A two-helix minibinder against an ArsR family transcriptional regulator, mutation by mutation

The target is a bacterial ArsR family transcriptional regulator, possibly a single domain of it.

Target sequence: MVDNSSSLDTVFRALADPTRRAMLRELATHPRTVSELAAPFDISLAGASKHIQILERAGLIQREVQGRVHTCRLDARPLHVGAEWIRHYERFWNQKLDVLDSLLRAEDARTSTAPSPSLPRTRKPPTSRRKP
Starting binder, the first reference: SSDAVLLHLLQDLVASMIEEIKTEAEFKRLLREGDPAHEEEIERLKVKLRKLIREIRQGFKDLRDFHKAMKAIAAASQ

Modelled complex:
């Protein structure tokens, strides 16, 4: 039985790569062969196979073999586990974002009341933007 | 499908979280340096951080709504 913390780590590592995310988006529409998954990404079959292996180890795809044809299907079960885990951190994120929002408001107040040298730097000569 | 929706919600939220962490670190670094030459970059990062705050809050709301919808579907199948 796979430990939940180990499974989550594998899922998030799999999702960290934009190519793997795009492959999963393709599989969300319908199952595809390994060749079909490789085609849109202009990568070697070996490179595509490596990505697919990472997705398979994360449990995010299931592979069905019929003869020489390998068909990949999305398995969203680890995504449901990952979503549940992220929701446990919602309070932490809300608190973090509240602190950040306060910092941004304080920074706005600082820049609106301070004499700013940026006025000369933001006031490019209008003639450089004029078009006859 | 619900699986496609969950995938999009989770991918978007994770991407926004990663970008927020990176952007906040850069913002705080420039603030600590206090160099007036960075003022335009600081303003750009503030705009970006506000957008990321909205995205992350919305992402959590969407996950809650998704869970609520899935629970309602499960109850209806009984």
């Amino acid at each position: 039985m796979v430990d939940n913390s180990s499974s989550l780590d594998t899922v998030f590592r799999a999702l960290a790569d934009p190519t793997r995310r795009a492959m999963l988006r393709e599989l969300a529409t319908h199952p595809r062969t390994v060749s079909e998954l490789a085609a849109p990404f202009d990568i070697s079959l070996a490179g595509a196979s490596k990505h697919i292996q990472i997705l398979e180890r994360a449990g995010l795809i299931q592979r069905e073999v019929q003869g020489r044809v390998h068909t990949c299907r999305l398995d969203a079960r680890p995504l449901h586990v990952g979503a549940e885990w992220i929701r446990h951190y919602e309070r932490f994120w809300n608190q973090k974002l509240d602190v950040l929002d306060s910092l941004l408001r304080a920074e706005d107040a600082r820049t609106s009341t301070a004499p700013s040298p940026s006025l000369p730097r933001t006031r490019k000569p209008p003639t450089s933007r004029r078009k006859p | 499908s619900s699986d496609a929706v969950l995938l999009h919600l989770l991918q978007d939220l994770v991407a926004s979280m990663i970008e927020e962490i990176k952007t906040e670190a850069e913002f705080k670094r420039l603030l600590r340096e206090g160099d007036p030459a960075h003022e335009e970059e600081i303003e750009r990062l503030k705009v970006k951080l506000r957008k990321l705050i909205r995205e992350i809050r919305q992402g959590f709301k969407d996950l809650r709504d998704f869970h609520k919808a899935m629970k309602a579907i499960a109850a209806a199948s009984q």

Every structure and every effect on binding described here is computed by a prediction model, a reasonable guess at best, and none has been measured.

Here's what Q11T + H67Q does to this binder: it raises predicted affinity by a large margin, and the mutant becomes the reference. On helix 1, Gln11 bonds to the backbone of the target's Arg21 and to Arg25; Thr11 gives up the backbone bond but keeps Arg25. On helix 2, His67 rests against Arg87, while Gln67 hydrogen-bonds to Glu84 and Arg87. Binder Asp12 also gains a salt bridge with Arg25. The two mutations arrive together, so the gain can't be assigned to either.

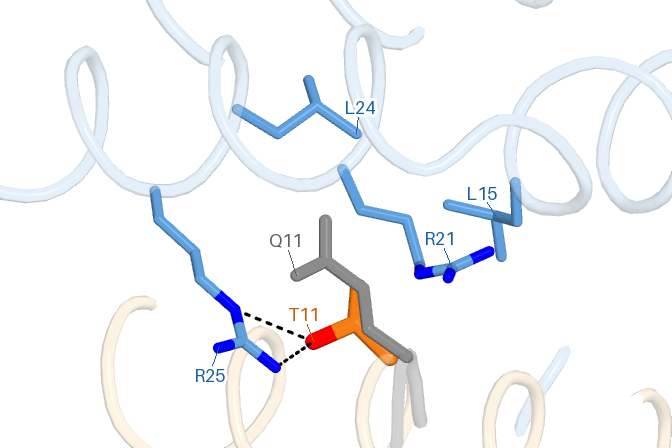
Q11T in close-up, with the old side chain in gray, the new one in orange and the target's Arg21 and Arg25 among the residues in blue. In every panel, a dashed line is a polar contact in that particular model; the text goes by what most predictions agree on, which may be fewer bonds.

For the L10V + K46R variant, predicted binding to the target persists about unchanged, and the reference stays. Leu10 on helix 1 touches Leu15, Leu79 and Ile86; the shorter Val10 keeps Leu79 and adds Ala83. On helix 2, Lys46 pairs with Glu107 and Asp108, whereas Arg46 pairs with Asp108 alone. Both replacements preserve the character of the side chain, greasy for greasy and positive for positive, which may be why little changes.

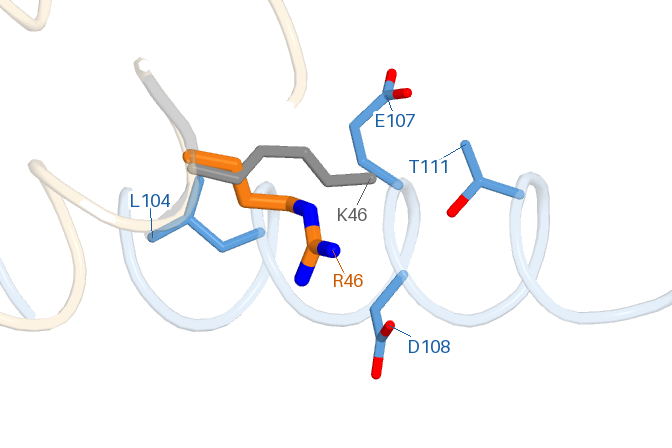
K46R beside the target's Leu104, Glu107 and Asp108.

Bearing the A4V + K68A substitutions, the binder is predicted to bind the target with about the same strength, so the reference stands. Ala4, on helix 1, makes only slight contact with the target's Ala28, and Val4 fills in against it. Lys68, near the end of helix 2, has no lasting partner on the target, and neither does Ala68. The added contact at position 4 is small, which probably limits what it can contribute.

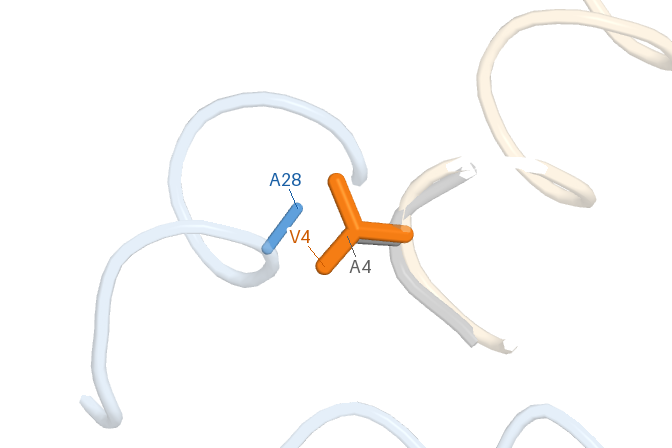
A4V facing the target's Ala28.

Consider H8Y + Q67H. Relative to the reference, the predicted affinity of this binder is raised, and the mutant becomes the new reference. His8 on helix 1 lies against the target's Arg25; Tyr8 covers Arg25 and also reaches Ala28. On helix 2, the second mutation restores the starting histidine: His67 loses the bond to Glu84, keeps one to Arg87 and touches Ala83. A larger aromatic ring at position 8 plausibly helps, but the mutations aren't separated.

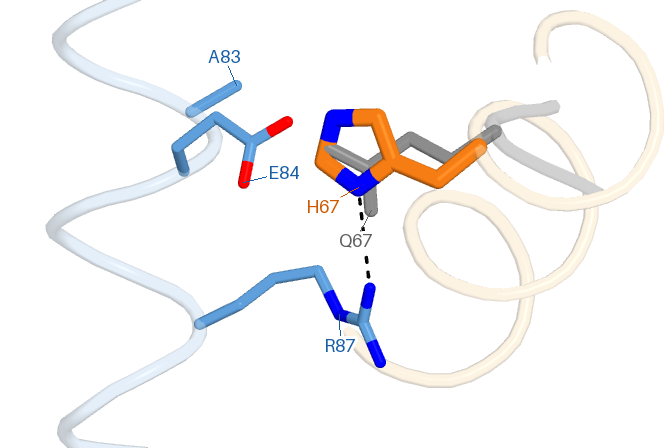
Q67H near the target's Ala83, Glu84 and Arg87.

Comment attached to I21V + R57K: the pair seems not to matter for predicted binding, and the reference is kept. Ile21 on helix 1 sits on the target's Trp93, and the smaller Val21 only grazes it. On helix 2, Arg57 bonds to Asn94 and forms a salt bridge with Asp98; Lys57 drops Asn94 but holds Asp98 and Leu97. Keeping the positive charge opposite Asp98 may be what counts there.

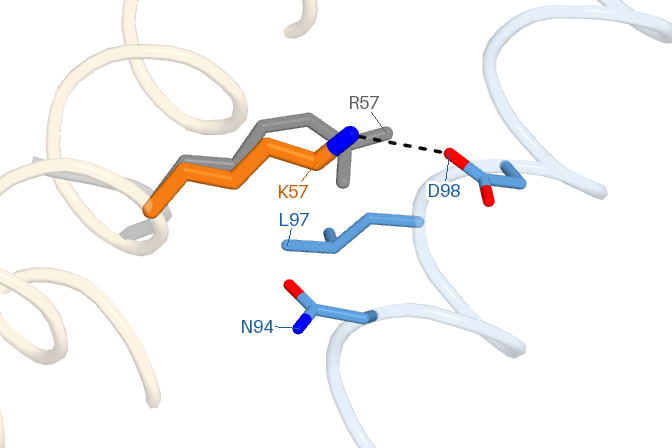
R57K with the target's Asn94, Leu97 and Asp98.

Here's what F66M + H67I does to this binder: it lowers predicted affinity, and the reference stays. Both residues are near the end of helix 2. Phe66 lies against the target's His80, a contact Met66 doesn't hold. His67 touches Ala83 and Arg87 and hydrogen-bonds to Arg87; Ile67 keeps the touch but can't make the bond. Losing the aromatic contact with His80 is a likely contributor, though the two changes can't be told apart.

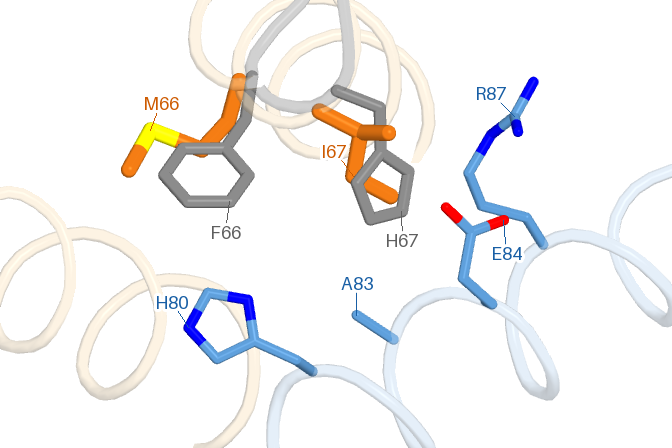
F66M and H67I near the target's His80, Ala83 and Arg87.

For the L13N + L31G variant, predicted binding to the target deteriorates badly, and the reference is retained. Both positions are on helix 1. Leu13 presses on the target's Ile86, where polar Asn13 has only a weak touch. Leu31 covers part of Glu107, and Gly31, with no side chain, reaches nothing. The whole binder also shifts in the model, so the damage probably goes beyond these two contacts, and the share of each mutation is unknown.

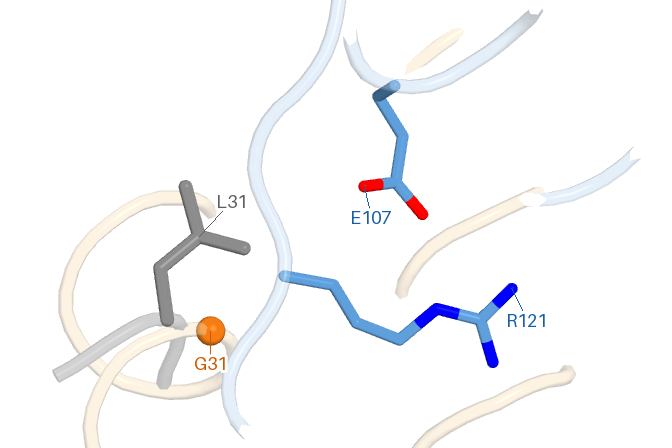
L31G, with the target's Glu107 and Arg121.

Bearing the L7A + I42E substitutions, the binder is predicted to bind the target with about unchanged strength; the reference stands. Leu7 on helix 1 reaches Leu24, Arg25, Ala28, Leu74 and Leu79, and Ala7 keeps only faint contact with three of them. Ile42 on helix 2 is marginal before and Glu42 is detached after. Nearby, Tyr8 picks up a hydrogen bond to the backbone of Arg25. The contacts don't fully explain why so much lost packing costs so little.

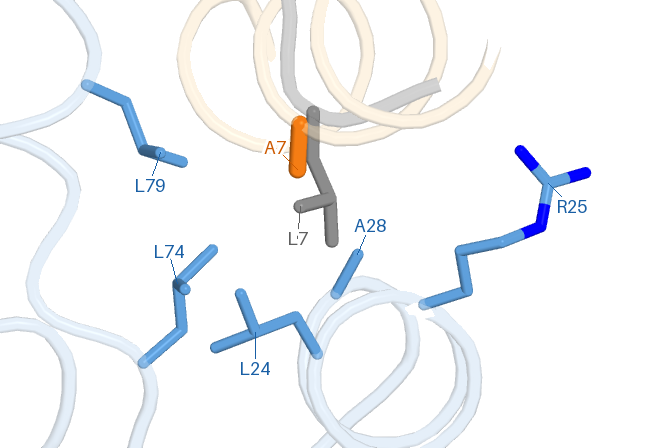
L7A amid the target's Leu24, Arg25, Ala28, Leu74 and Leu79.

Consider F27L + F60N. Relative to the reference, the predicted affinity of this binder is lowered, and the reference remains. Phe27 on helix 1 covers Leu103, Leu104 and Glu107; Leu27 only brushes Leu104. Phe60 on helix 2 lies against Glu90 and Trp93, and Asn60 keeps Glu90 but leaves Trp93. Both mutations remove an aromatic ring from a greasy contact, a reasonable cause of the drop, with the blame shared.

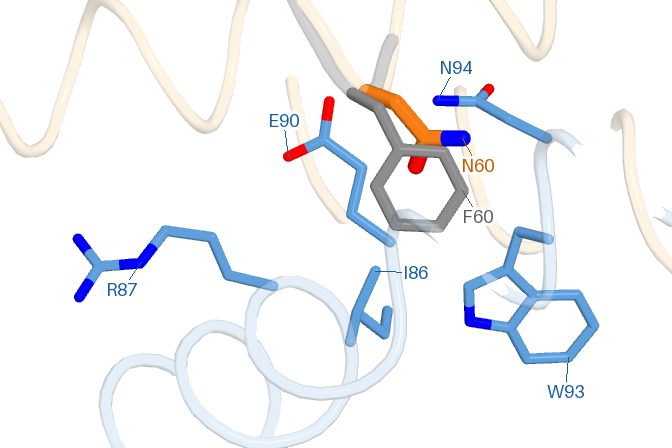
F60N near the target's Glu90 and Trp93.

Comment attached to L6H + I18M: the pair seems to hurt predicted binding severely, so the reference is unchanged. Both residues are on helix 1. His6 still touches the target's Leu79 and His80, as Leu6 does, while Met18 loses most of Ile18's hold on Ala16. Contacts from Leu13 and Met17 to Ile86 disappear too. A more polar ring beside Leu79 may fit poorly, but the listed contacts don't account for so large a fall.

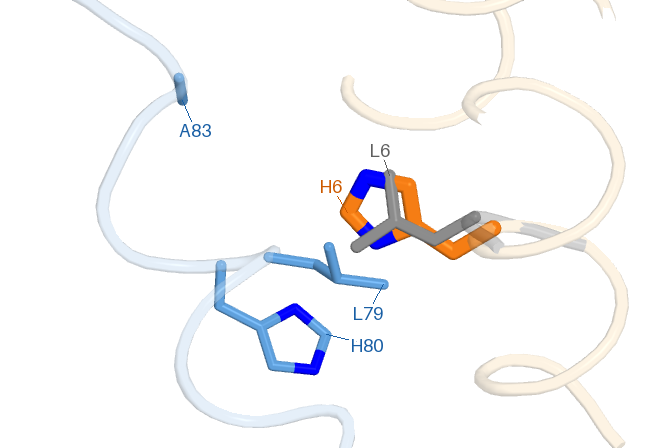
L6H against the target's Leu79 and His80.

Here's what M17I + H67L does to this binder: it keeps predicted affinity about unchanged, and the reference stays. Met17 on helix 1 spans Ile86 and Trp93; Ile17 retains Trp93, while binder Phe60 moves onto Ile86. On helix 2, Leu67 loses His67's hydrogen bond to Arg87 but still rests on Ala83, Glu84 and Arg87. Phe60 may compensate for the shorter reach at position 17.

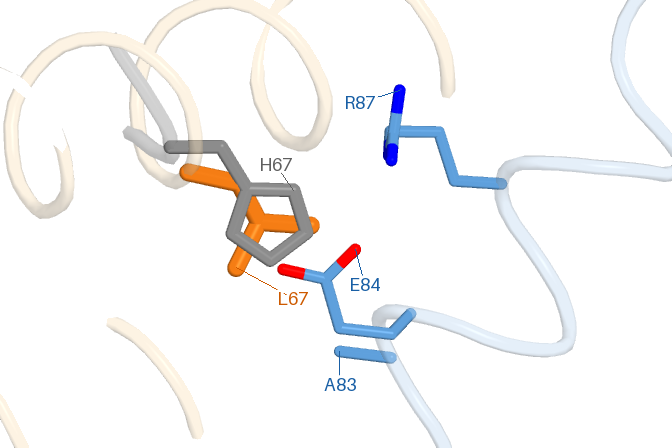
H67L with the target's Ala83, Glu84 and Arg87.

For the T11Q + R64N variant, predicted binding to the target deteriorates, and the reference holds. On helix 1, Gln11 recovers the hydrogen bond to the backbone of Arg21 and keeps Arg25. On helix 2, Arg64 forms a salt bridge with Glu90, which uncharged Asn64 replaces with hydrogen bonds to Glu90 and Arg87. The lost charge pairing is a plausible cost, but the return of Gln11 may matter as well.

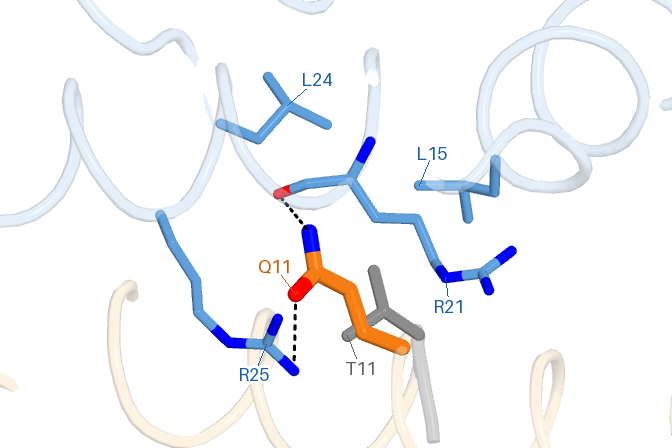
T11Q, with R64N also present in the mutant, beside the target's Arg21 and Arg25.

Bearing the M17V + E40F substitutions, the binder is predicted to bind the target about as strongly as the reference, which is kept. Val17 on helix 1 holds Trp93 but not Ile86, and Phe60 again moves onto Ile86. Position 40, on helix 2, has no lasting contact with the target as either Glu or Phe. The same compensation by Phe60 could explain the level result.

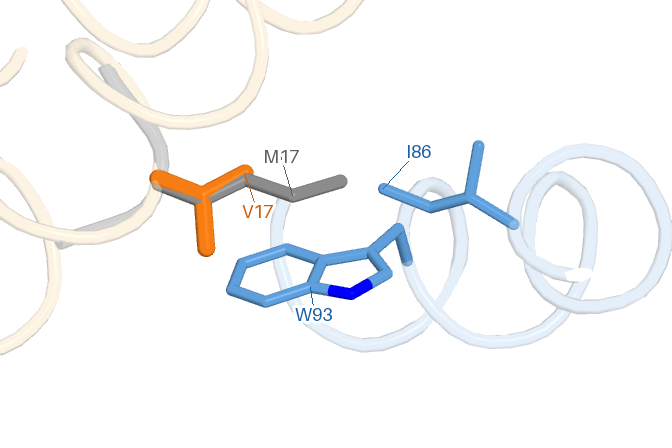
M17V near the target's Ile86 and Trp93.

Consider L6F + F60E. Relative to the reference, the predicted affinity of this binder is lowered sharply, and the reference stays. Phe6 on helix 1 keeps Leu79 and His80 and adds Ala83, yet Leu10 loses Leu15 and Ile86. On helix 2, Glu60 leaves Trp93 and puts a negative charge close to the target's Glu90. That repulsion likely hurts, though the larger ring at position 6 may share responsibility.

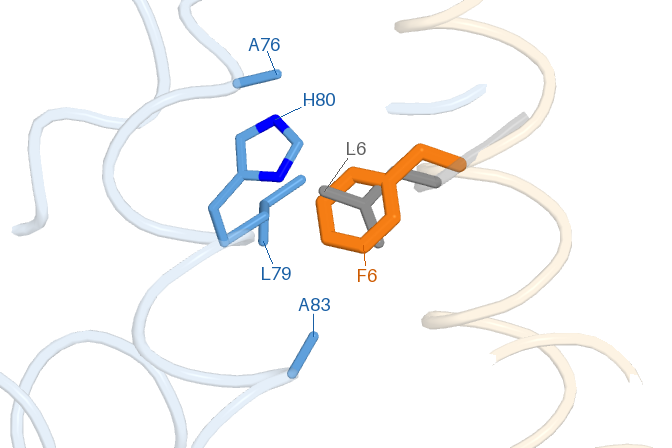
L6F among the target's Leu79, His80 and Ala83.

Comment attached to T11Q + L63D: the pair seems to hurt predicted binding greatly, and the reference is not replaced. Gln11 on helix 1 makes the same bonds to Arg21 and Arg25 as before. On helix 2, Leu63 rests on Arg87, and Asp63 adds a salt bridge with it. Yet Arg64 loses its packing on Arg87 and Glu90. The new acid may disturb those neighbors, but the contacts alone don't settle it.

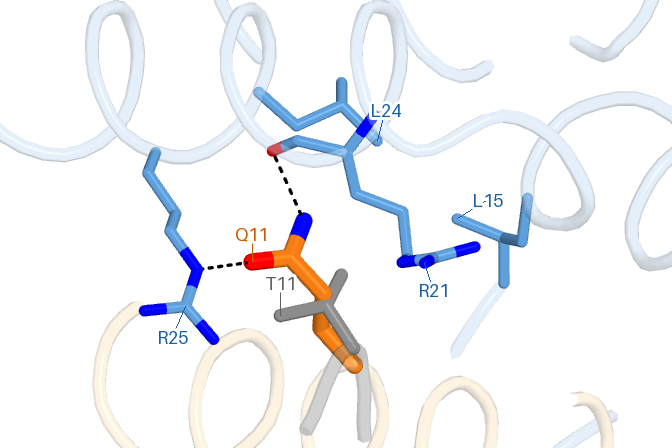
T11Q, with L63D also present in the mutant, by the target's Leu15, Arg21 and Arg25.

Here's what F27Y + F60S does to this binder: it lowers predicted affinity, and the reference stands. Tyr27 on helix 1 keeps Leu103 and Leu104 but loses Glu107. On helix 2, Ser60 hydrogen-bonds to Glu90 and abandons Trp93. A small polar side chain is a poor substitute for an aromatic one beside tryptophan, which probably contributes, with Tyr27's share unresolved.

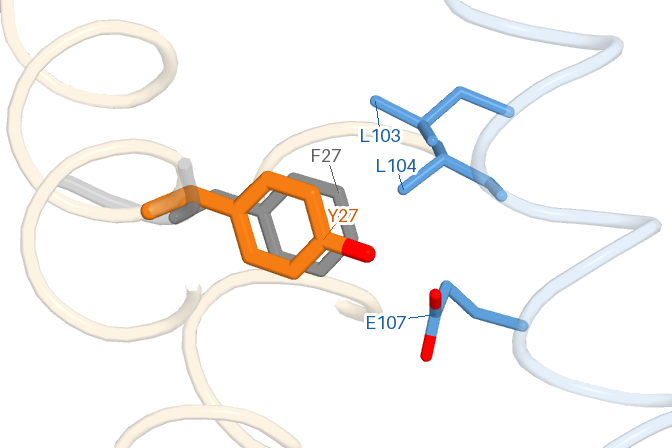
F27Y with the target's Leu103, Leu104 and Glu107.

For the D3F + I42R variant, predicted binding to the target deteriorates strongly; the reference is kept. Asp3, at the start of helix 1, touches Ala76 and hydrogen-bonds to His80. Phe3 keeps Ala76 but cannot make that bond. Arg42 on helix 2 finds no stable partner. Losing the polar link to His80 may be part of the cost, but it hardly explains a fall this large.

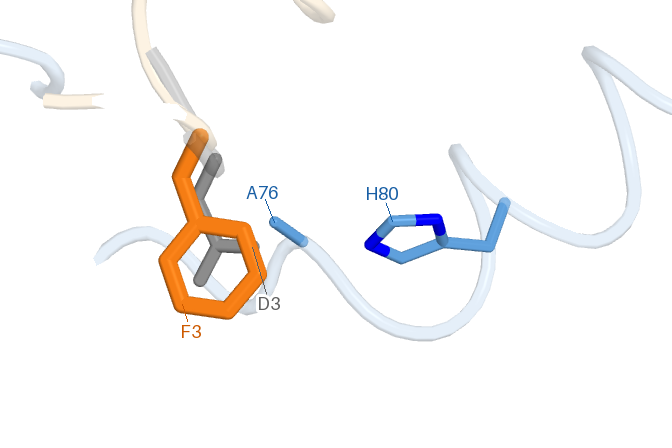
D3F next to the target's Ala76 and His80.

Bearing the A15G + M17I substitutions, the binder is predicted to bind the target with about the same strength, and the reference remains. Both positions are on helix 1. Residue 15 has only a glancing contact with Arg21, as Ala or as Gly. Ile17 keeps Trp93 and gives up Ile86, which Phe60 takes over. Little is lost at either site, consistent with the flat result.

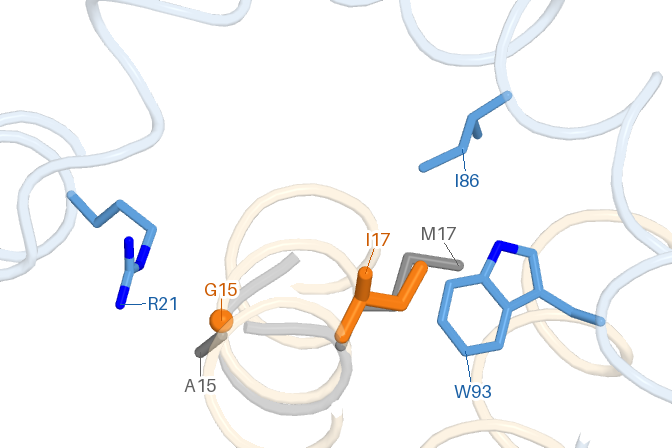
A15G and M17I near the target's Arg21, Ile86 and Trp93.

Consider A15E + R64P. Relative to the reference, the predicted affinity of this binder is lowered heavily, and the reference stays. Glu15 on helix 1 gains a salt bridge with Arg21. On helix 2, Pro64 loses the salt bridge with Glu90 and nearly all contact with Arg87. Proline also tends to disrupt a helix, a likely reason for the fall, though Glu15 is not cleared.

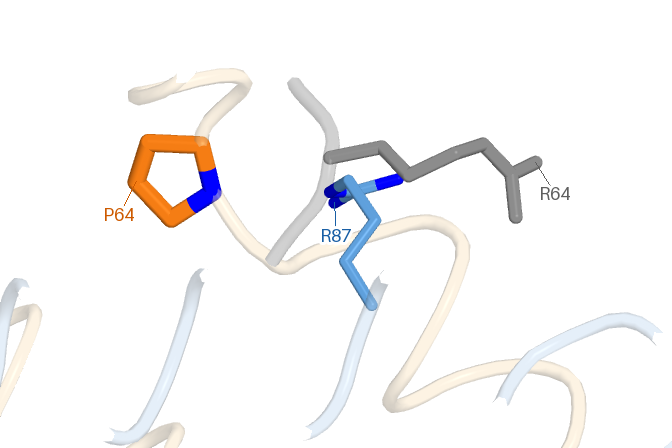
R64P near the target's Arg87, with the old binder laid onto the new pose.

The best design overall is the H8Y + Q67H mutant, predicted to bind far better than the starting binder. Since position 67 is back to His, it differs from the start only by H8Y and Q11T.

Final binder: SSDAVLLYLLTDLVASMIEEIKTEAEFKRLLREGDPAHEEEIERLKVKLRKLIREIRQGFKDLRDFHKAMKAIAAASQ

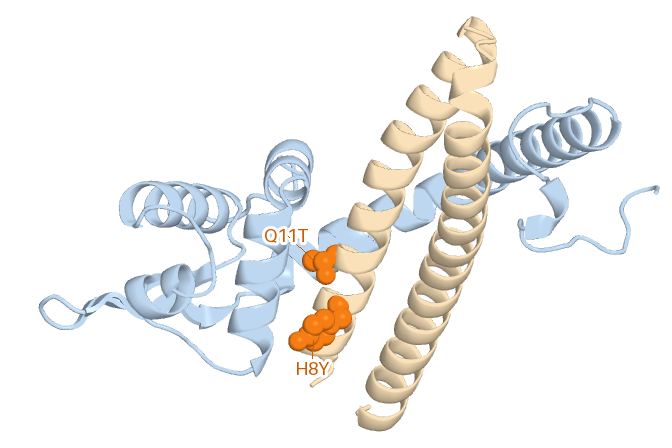
The whole final complex, with the target in pale blue, the binder in pale orange and the side chains that differ from the start as orange spheres.

What this target wants, as far as the predictions go, is a greasy, partly aromatic seam flanked by matched charges. They favor Leu6 against Leu79 and His80, Leu13 against Ile86, Phe60 against Trp93, Phe27 against Leu103 and Leu104, and Phe66 against His80. All three polar replacements of Phe60 come with a decline, as do both replacements of Leu6, but always alongside a second mutation. Tyr8 and Thr11 appear in the best design, and both returns to Gln11 accompany losses, again never alone.

For charge, the predictions favor a positive residue at 46 facing Asp108 and at 57 facing Asp98, where Lys and Arg both serve, and Arg64 facing Glu90. Asp3, which bonds to His80, is also best left alone. There is more freedom at position 17, where Ile and Val do as well as Met, and in the single variants tried at 4, 7, 10 and 21. Position 67 accepts Leu in one pairing, while Ile appears in a weaker one.

The predictions advise against polar side chains at 13 and 60, above all an acid at 60 near Glu90. They also disfavor an acid at 63, despite its salt bridge with Arg87, and proline at 64. A new contact is no guarantee: several weaker mutants gain one.